Mutating a minibinder against a Campylobacterales Hsp70 family protein

The starting design was a 63-residue minibinder, modelled with its second helix lying along the helices of its target, an Hsp70 family protein from Campylobacterales. All structures and outcomes here were computed, so every verdict reflects a predicted interface and none a measured affinity.

Target sequence: GLSDSEIEKMVKDAELHKEEDARKKEVIEARNQADSLAHQTQKSLDEHKTNLNENDANEIQNAINALKECVKNDNATKVELEDKTKLLAQAAQKLGEAMANKNNAEQPKKKDDDVIDAEVE

Starting binder: PSSPVRLLRRTLRRLRRAKAGEVSEEAAELVIIGAEAAVIAYPDDEDEDIKRLVRQLRELERQ

The predicted pose of the binder on its target:
Amino acid sequence: GLSDSEIEKMVKDAELHKEEDARKKEVIEARNQADSLAHQTQKSLDEHKTNLNENDANEIQNAINALKECVKNDNATKVELEDKTKLLAQAAQKLGEAMANKNNAEQPKKKDDDVIDAEVE
Amino acid sequence: PSSPVRLLRRTLRRLRRAKAGEVSEEAAELVIIGAEAAVIAYPDDEDEDIKRLVRQLRELERQ
């Protein structure tokens, strides 16, 4: 039979393995979400590219490419996946806000909840 | 500085209320994509209202 210390080591090893599996699941989930987003964004960019400024389309394409590279990297961490997704979020949000509101493109700060001319007509 | 998620929520509310012709399809799509990415990128700042707004906007897009 096994000694008490051997049993204790086996139990500790099993607990560490369980924790490692949980971390791997988090990364897999983040990777799947990032992969789905990259594909969805690529499709939308392709559909709308002719209506976008070339520099703006390239900025979004670069963010997509960086995310896809990260998704392909088996060693990518959850933080790295989130960082590349953050870059995509920032690029898309900035461009979408500018295009959605011409006044915001010129003065982009105050047209949301705190509208200075909060008029309904 | 303001959280990117809070700013995003404001933008999504404006998008939902926008009048016809005020927001192009391209702009709306980019704002929605940015929201989806932010939900993934900022899990600690995650807001159920943002998830709901994204779902509503995607449903309107399909209508």
């Amino acid at each position: 039979g096994l000694s008490d210390s051997e049993i204790e080591k086996m139990v500790k090893d099993a607990e560490l393995h369980k924790e490692e599996d949980a971390r791997k699941k988090e990364v897999i989930e983040a990777r799947n979400q990032a992969d789905s987003l990259a594909h969805q964004t690529q499709k939308s960019l392709d559909e709308h590219k002719t209506n976008l400024n070339e520099n703006d389309a390239n900025e979004i394409q670069n963010a997509i490419n960086a995310l896809k590279e990260c998704v392909k990297n088996d060693n990518a961490t959850k933080v790295e996946l989130e960082d590349k997704t953050k870059l995509l979020a920032q690029a898309a949000q900035k461009l979408g806000e500018a295009m959605a509101n011409k006044n915001n493109a010129e003065q982009p700060k105050k047209k949301d909840d705190d509208v200075i001319d909060a008029e309904v007509e | 500085p303001s959280s990117p998620v809070r700013l995003l929520r404001r933008t999504l509310r404006r998008l939902r209320r926008a009048k016809a012709g005020e927001v192009s399809e391209e702009a709306a799509e980019l704002v929605i994509i940015g929201a989806e990415a932010a939900v993934i990128a900022y899990p600690d700042d995650e807001d159920e209202d943002i998830k709901r707004l994204v779902r509503q906007l995607r449903e309107l897009e399909r209508q």

Along that helix, the binder's Glu26, Ala27 and Leu30 met the target around His48 and Leu95 to Ala100. Further on, the binder's Ile33 touched target Thr41, while its Ala37, Ile40 and Ala41 covered a patch including target Leu37, Thr85 and Ala89. The first helix reached the target's Gln93 and Glu97. Each candidate carried one binder mutation and was compared with the parent sequence, meaning the best design up to that point.

1. The candidate carrying p.Ile40Arg was predicted to bind more weakly. In the parent, this second-helix isoleucine packed against the target's Gln33, Leu37 and Thr85, whereas the mutant could not be placed reliably. A long, charged side chain probably suited that partly nonpolar patch poorly. Ile40 was retained.

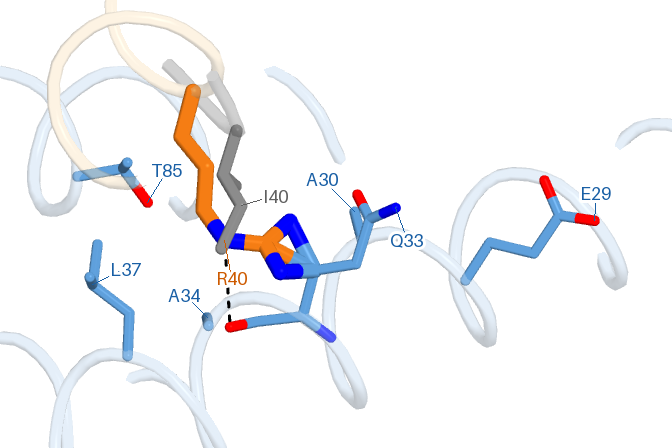
The p.Ile40Arg site near target Gln33, Leu37 and Thr85, with the old side chain in gray, the new one in orange and target residues in blue. Each close-up shows one of several predicted models, with close polar atoms joined by dashes; the text counts only contacts that most of the models share.

2. The mutation p.Glu36Asp was predicted to be neutral. Glu36, on the second helix, had hydrogen-bonded to the target's Gln40. Aspartate offers the same charge with a shorter reach, but its pose was too uncertain to show whether the bond survived. The parent sequence stayed unchanged.

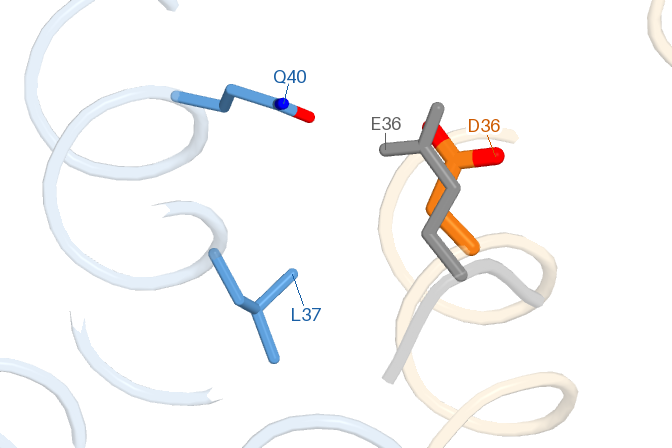
The p.Glu36Asp site with target Leu37 and Gln40.

3. With p.Pro4Asn, the modelled interaction got stronger. Neither residue made steady target contact from this position early in the first helix. Elsewhere, the binder's Glu29 gained a hydrogen bond to target His48, but also approached the like-charged target Glu47. The contacts gave no clear explanation for the gain. This candidate became the parent sequence.

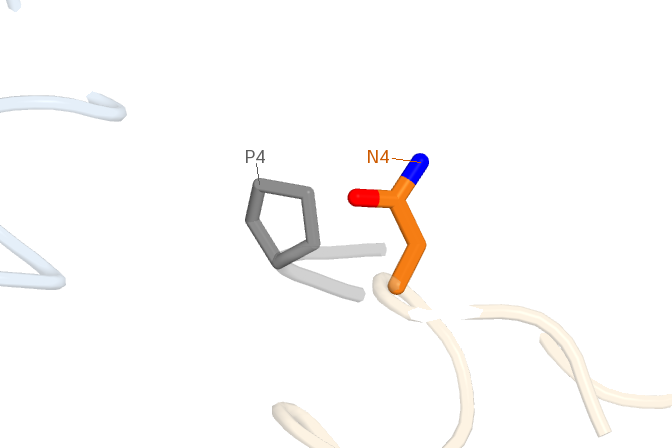
The p.Pro4Asn site, with the old binder overlaid on the new pose and no target residue near enough to draw.

4. Reversing a charge with p.Glu29Lys made binding less likely, by the model. On the second helix, Glu29 had rested against target Ser44 and hydrogen-bonded to target His48, close to target Glu47. Lysine might have relieved the repulsion, but it cannot accept a hydrogen bond, which may have mattered more. No dependable pose emerged, and Glu29 stayed.

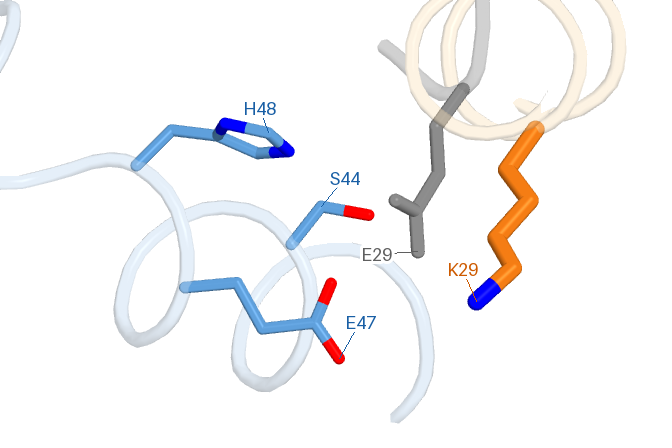
The p.Glu29Lys site with target Ser44, Glu47 and His48.

5. Next came p.Glu26Tyr, which was predicted to be strongly deleterious. Glu26 had lain against the target's His48 and Met99 near the start of the second helix. The model could not settle on a placement for the mutant, perhaps because a bulky aromatic ring was hard to accommodate there. The mutation was dropped.

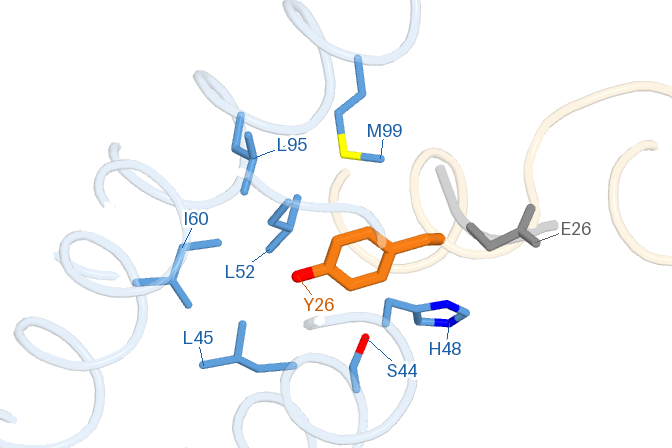
The p.Glu26Tyr site among target residues including His48, Leu52 and Met99.

6. The p.Tyr42Arg candidate was predicted to bind far more weakly. Tyr42, in the loop after the second helix, had packed against the target's Lys86. An aromatic ring can lie along lysine's hydrocarbon stem, whereas arginine would bring a second positive charge. That explanation remained an inference, as the mutant's pose was unreliable. Tyr42 was kept.

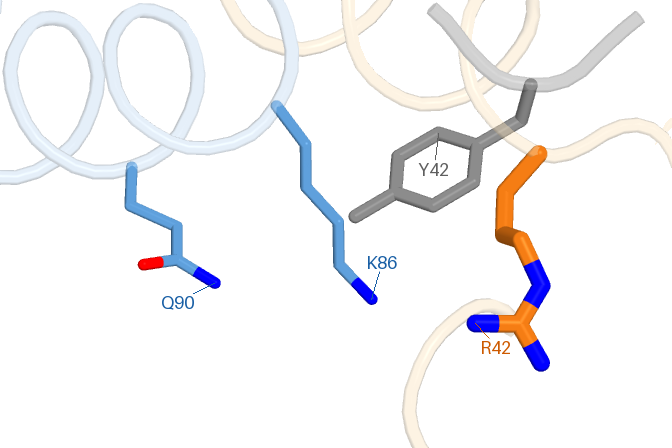
The p.Tyr42Arg site with target Lys86 and Gln90.

7. In the first helix, p.Leu7Gln was predicted to be beneficial. Leucine had only grazed target Gln90, while glutamine hydrogen-bonded to target Glu97. The binder shifted, bringing its Leu8 against target Gln93 and its Thr11 into packing and hydrogen bonding with Glu97. Binder Arg14 lost its salt bridge to Glu97, and binder Glu29 lost both its bond to target His48 and its closeness to target Glu47. A hydrogen-bond donor seemed to suit this polar surface, though the rearrangement may also have contributed. Gln7 joined Asn4 in the parent sequence.

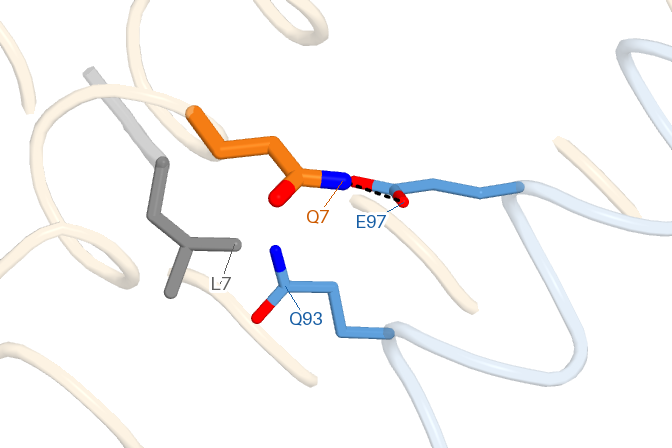
The p.Leu7Gln site with target Gln93 and Glu97, the old binder overlaid on the new pose.

8. Under p.Ile33Ala, the modelled interaction got much weaker. Ile33 had packed against target Thr41 from the middle of the second helix. Alanine's lone methyl group probably left that space underfilled, although no trustworthy pose was available to confirm it. The parent sequence was retained.

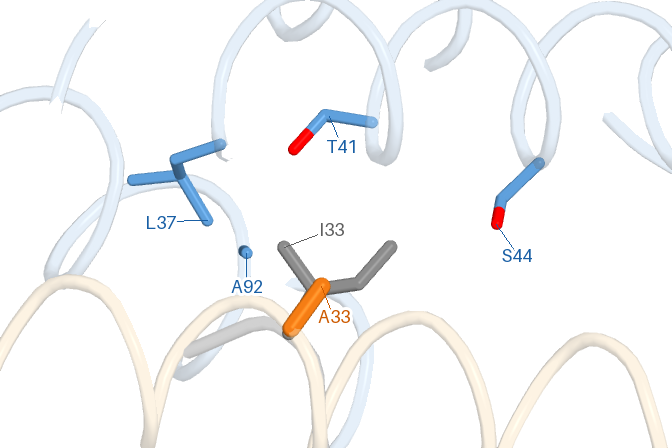
The p.Ile33Ala variant overlaid on the earlier pose, with target Leu37, Thr41, Ser44 and Ala92.

9. The candidate with p.Leu30Val was far less likely to bind, by the model. Leu30, one helical turn before Ile33, had contacted the target's Leu95 and Gly96, and the mutant's placement was uncertain. Valine is also hydrophobic, but it is shorter and branches beside the backbone, so it may have failed to reach the same surface. It was not adopted.

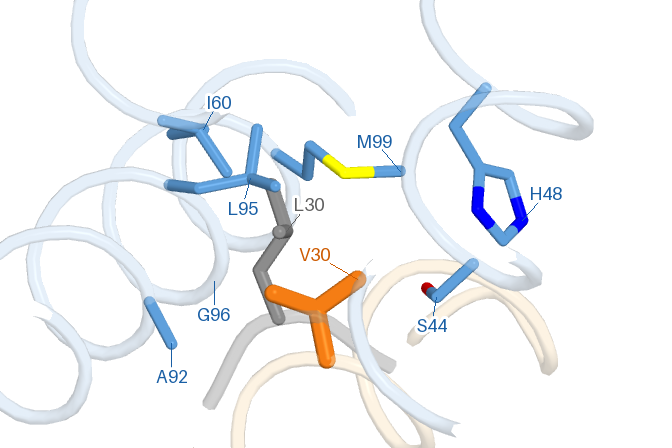
The p.Leu30Val site among target residues including Leu95, Gly96 and Met99.

10. For p.Glu36Pro, the predicted effect was severely deleterious. The parent's hydrogen bond to target Gln40 was no longer possible from this side chain, and the model found no convincing pose. Since aspartate had been tolerated, the likelier problem was the backbone: proline lacks an amide hydrogen and tends to kink a helix. Glu36 remained.

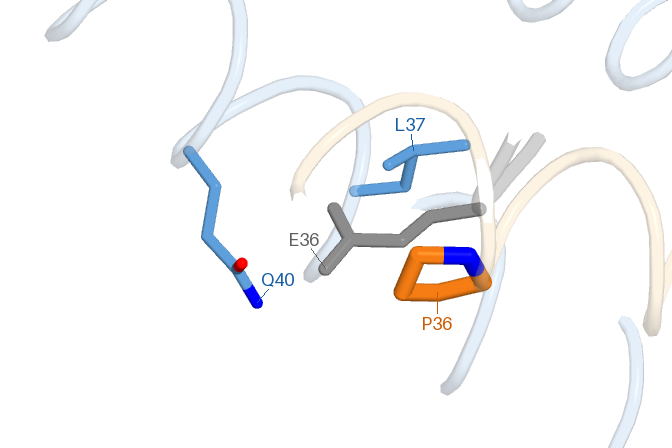
The p.Glu36Pro site with target Leu37 and Gln40.

11. With p.Leu30Phe, the design was predicted to bind more tightly. Where leucine had touched target Leu95 and Gly96, the ring reached target Ser44, Leu45, His48, Ile60, Leu95 and Met99. Together with the valine result, this suggested a largely hydrophobic pocket that rewarded filling. The pose also moved: binder Asn4 hydrogen-bonded to target Lys86, and binder Arg14 packed against target Glu97 and regained its salt bridge. Meanwhile, binder Gln7 and Thr11 lost their bonds to Glu97, and binder Leu8 left target Gln93. Phe30 was carried forward.

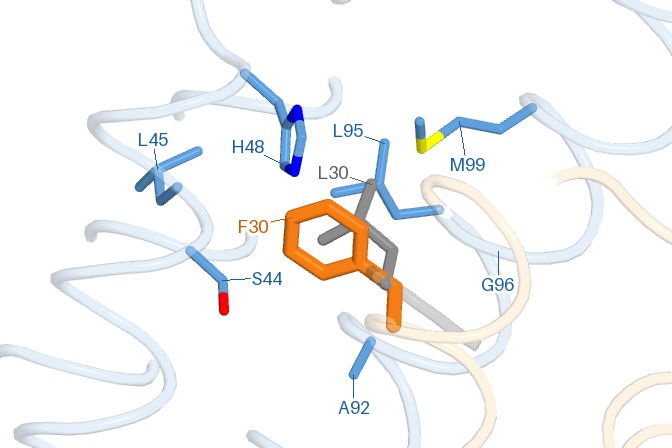
The p.Leu30Phe site among target residues including Ser44, Leu45, His48, Leu95 and Met99.

12. The mutation p.Ile33Pro made the modelled interaction far weaker. Isoleucine had by then packed against target Thr41 and Ala92, but proline merely brushed target Leu37, Gln40 and Thr41. The binder's Glu29 also lost contact with target Ser44. As with alanine, missing bulk was a plausible cause, perhaps compounded by helix distortion. Ile33 stayed.

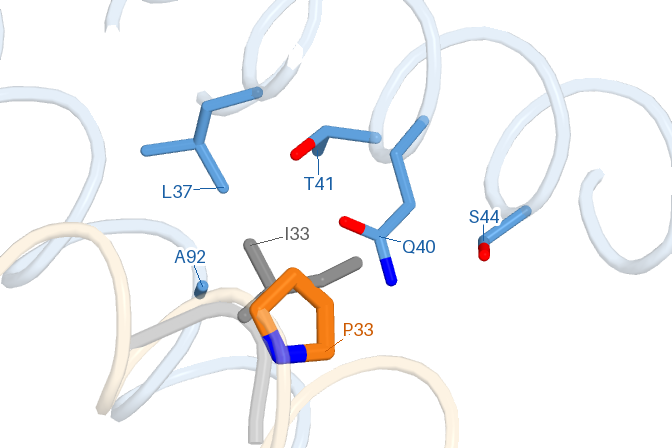
The p.Ile33Pro site with target Leu37, Gln40, Thr41, Ser44 and Ala92.

13. Binding became much less likely with p.Ala41Lys, by the model. At the end of the second helix, alanine had sat against target Thr85 and Lys86, while lysine lay against target Glu82 instead. Binder Thr11 gained a hydrogen bond to target Gln93, but binder Tyr42 lost its packing on Lys86, as did binder Arg14 on target Glu97. The site seemed too tight, or too near a positive charge, for lysine. Ala41 was kept.

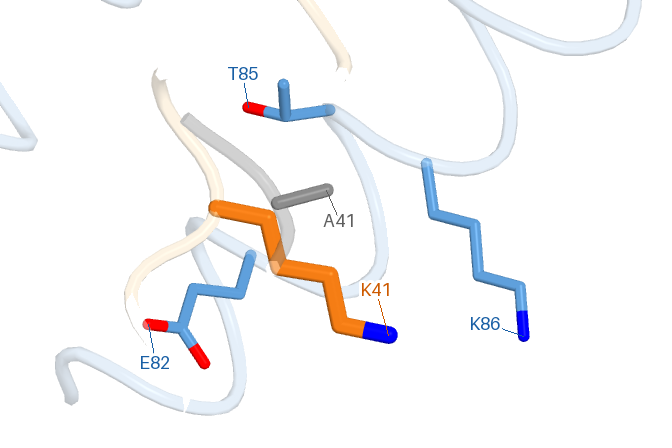
The p.Ala41Lys site with target Glu82, Thr85 and Lys86.

14. The p.Ala27Tyr candidate was predicted to bind more weakly. This second-helix alanine had nestled against target Met99 and Ala100, whereas tyrosine contacted target Gly96, Glu97 and Ala100. Packing was lost further along, between binder Phe30 and target Leu45, binder Val31 and target Gly96, and binder Ile33 and target Ala92. The ring may have propped the helices apart. The parent sequence stood.

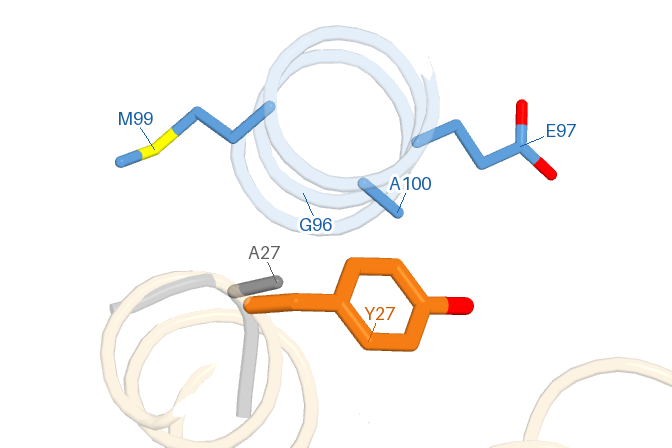
The p.Ala27Tyr site with target Gly96, Glu97, Met99 and Ala100.

15. Adding a methyl group through p.Gly34Ala was predicted to be beneficial. Glycine had scarcely touched target Ala89, Ala92 and Gln93, while alanine packed against the latter two. It probably filled a small gap and may have steadied the second helix. As the pose shifted, binder Asn4 traded its bond to target Lys86 for a backbone hydrogen bond with target Gln93. Binder Leu8 returned to Gln93, and binder Thr11 bonded to target Glu97, with which binder Arg14 lost its packing and salt bridge. Ala34 entered the parent sequence.

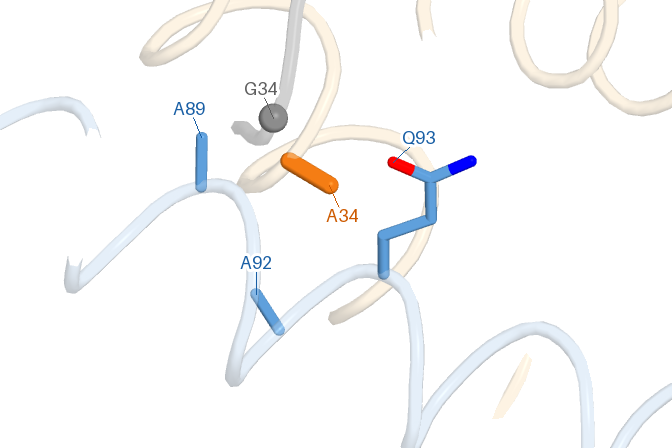
The p.Gly34Ala site with target Ala89, Ala92 and Gln93.

16. With p.Glu26Val, predicted binding was essentially unchanged. Glutamate had packed against target His48 and Met99 and hydrogen-bonded to target Asn51. Valine packed against all three without that bond. Given the tyrosine result, size appeared to matter more than charge here. Glu26 was retained.

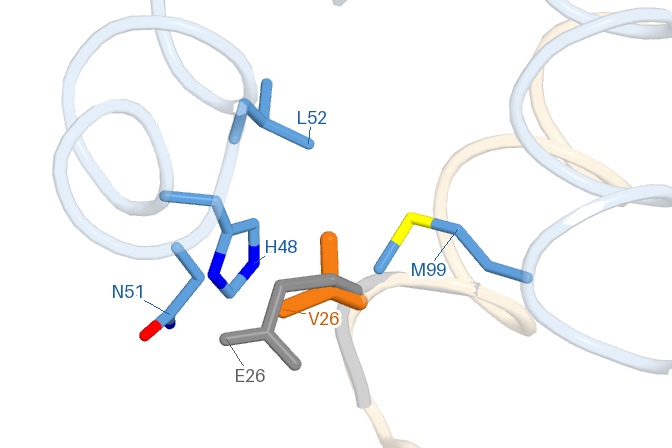
The p.Glu26Val site with target His48, Asn51, Leu52 and Met99.

The best design combined p.Pro4Asn, p.Leu7Gln, p.Leu30Phe and p.Gly34Ala. It was predicted to bind far more tightly than the starting design, and its modelled interface was confident.

Final binder: PSSNVRQLRRTLRRLRRAKAGEVSEEAAEFVIIAAEAAVIAYPDDEDEDIKRLVRQLRELERQ

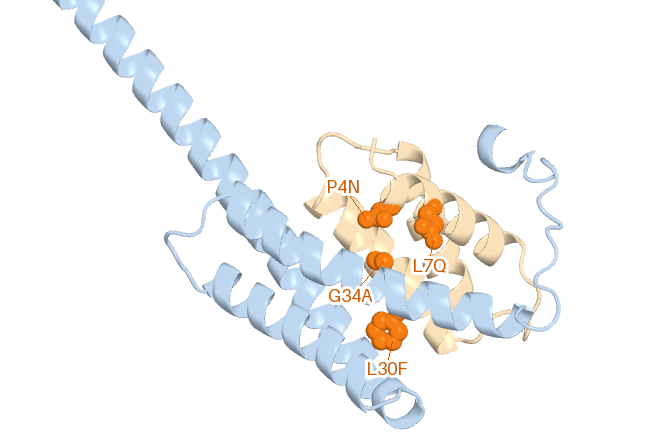
The whole final complex, with the target in pale blue, the binder in pale orange and side chains that differ from the start as orange spheres.

For this target, the predictions favored an unbroken second helix with side chains sized to their sites. Binder position 30 did best with a large hydrophobic ring, which ended up against target Ser44, His48, Leu52 and Leu95. Isoleucine suited position 33, against target Thr41, and position 40, against target Gln33, Leu37 and Thr85. Alanine fitted the close approaches at binder positions 27, 34 and 41, while Tyr42 covered target Lys86.

Around that core, the predictions favored Asn4 and Gln7 on the binder's first helix, where Gln7 and Thr11 hydrogen-bonded to target Glu97, although these contacts varied with the pose. Binder position 26 tolerated glutamate or valine, and position 36 either acidic residue. The changes to avoid, by the model, were proline within the second helix, smaller side chains at 30 or 33, tyrosine at 26 or 27, and the positively charged replacements tried at 29, 40, 41 and 42.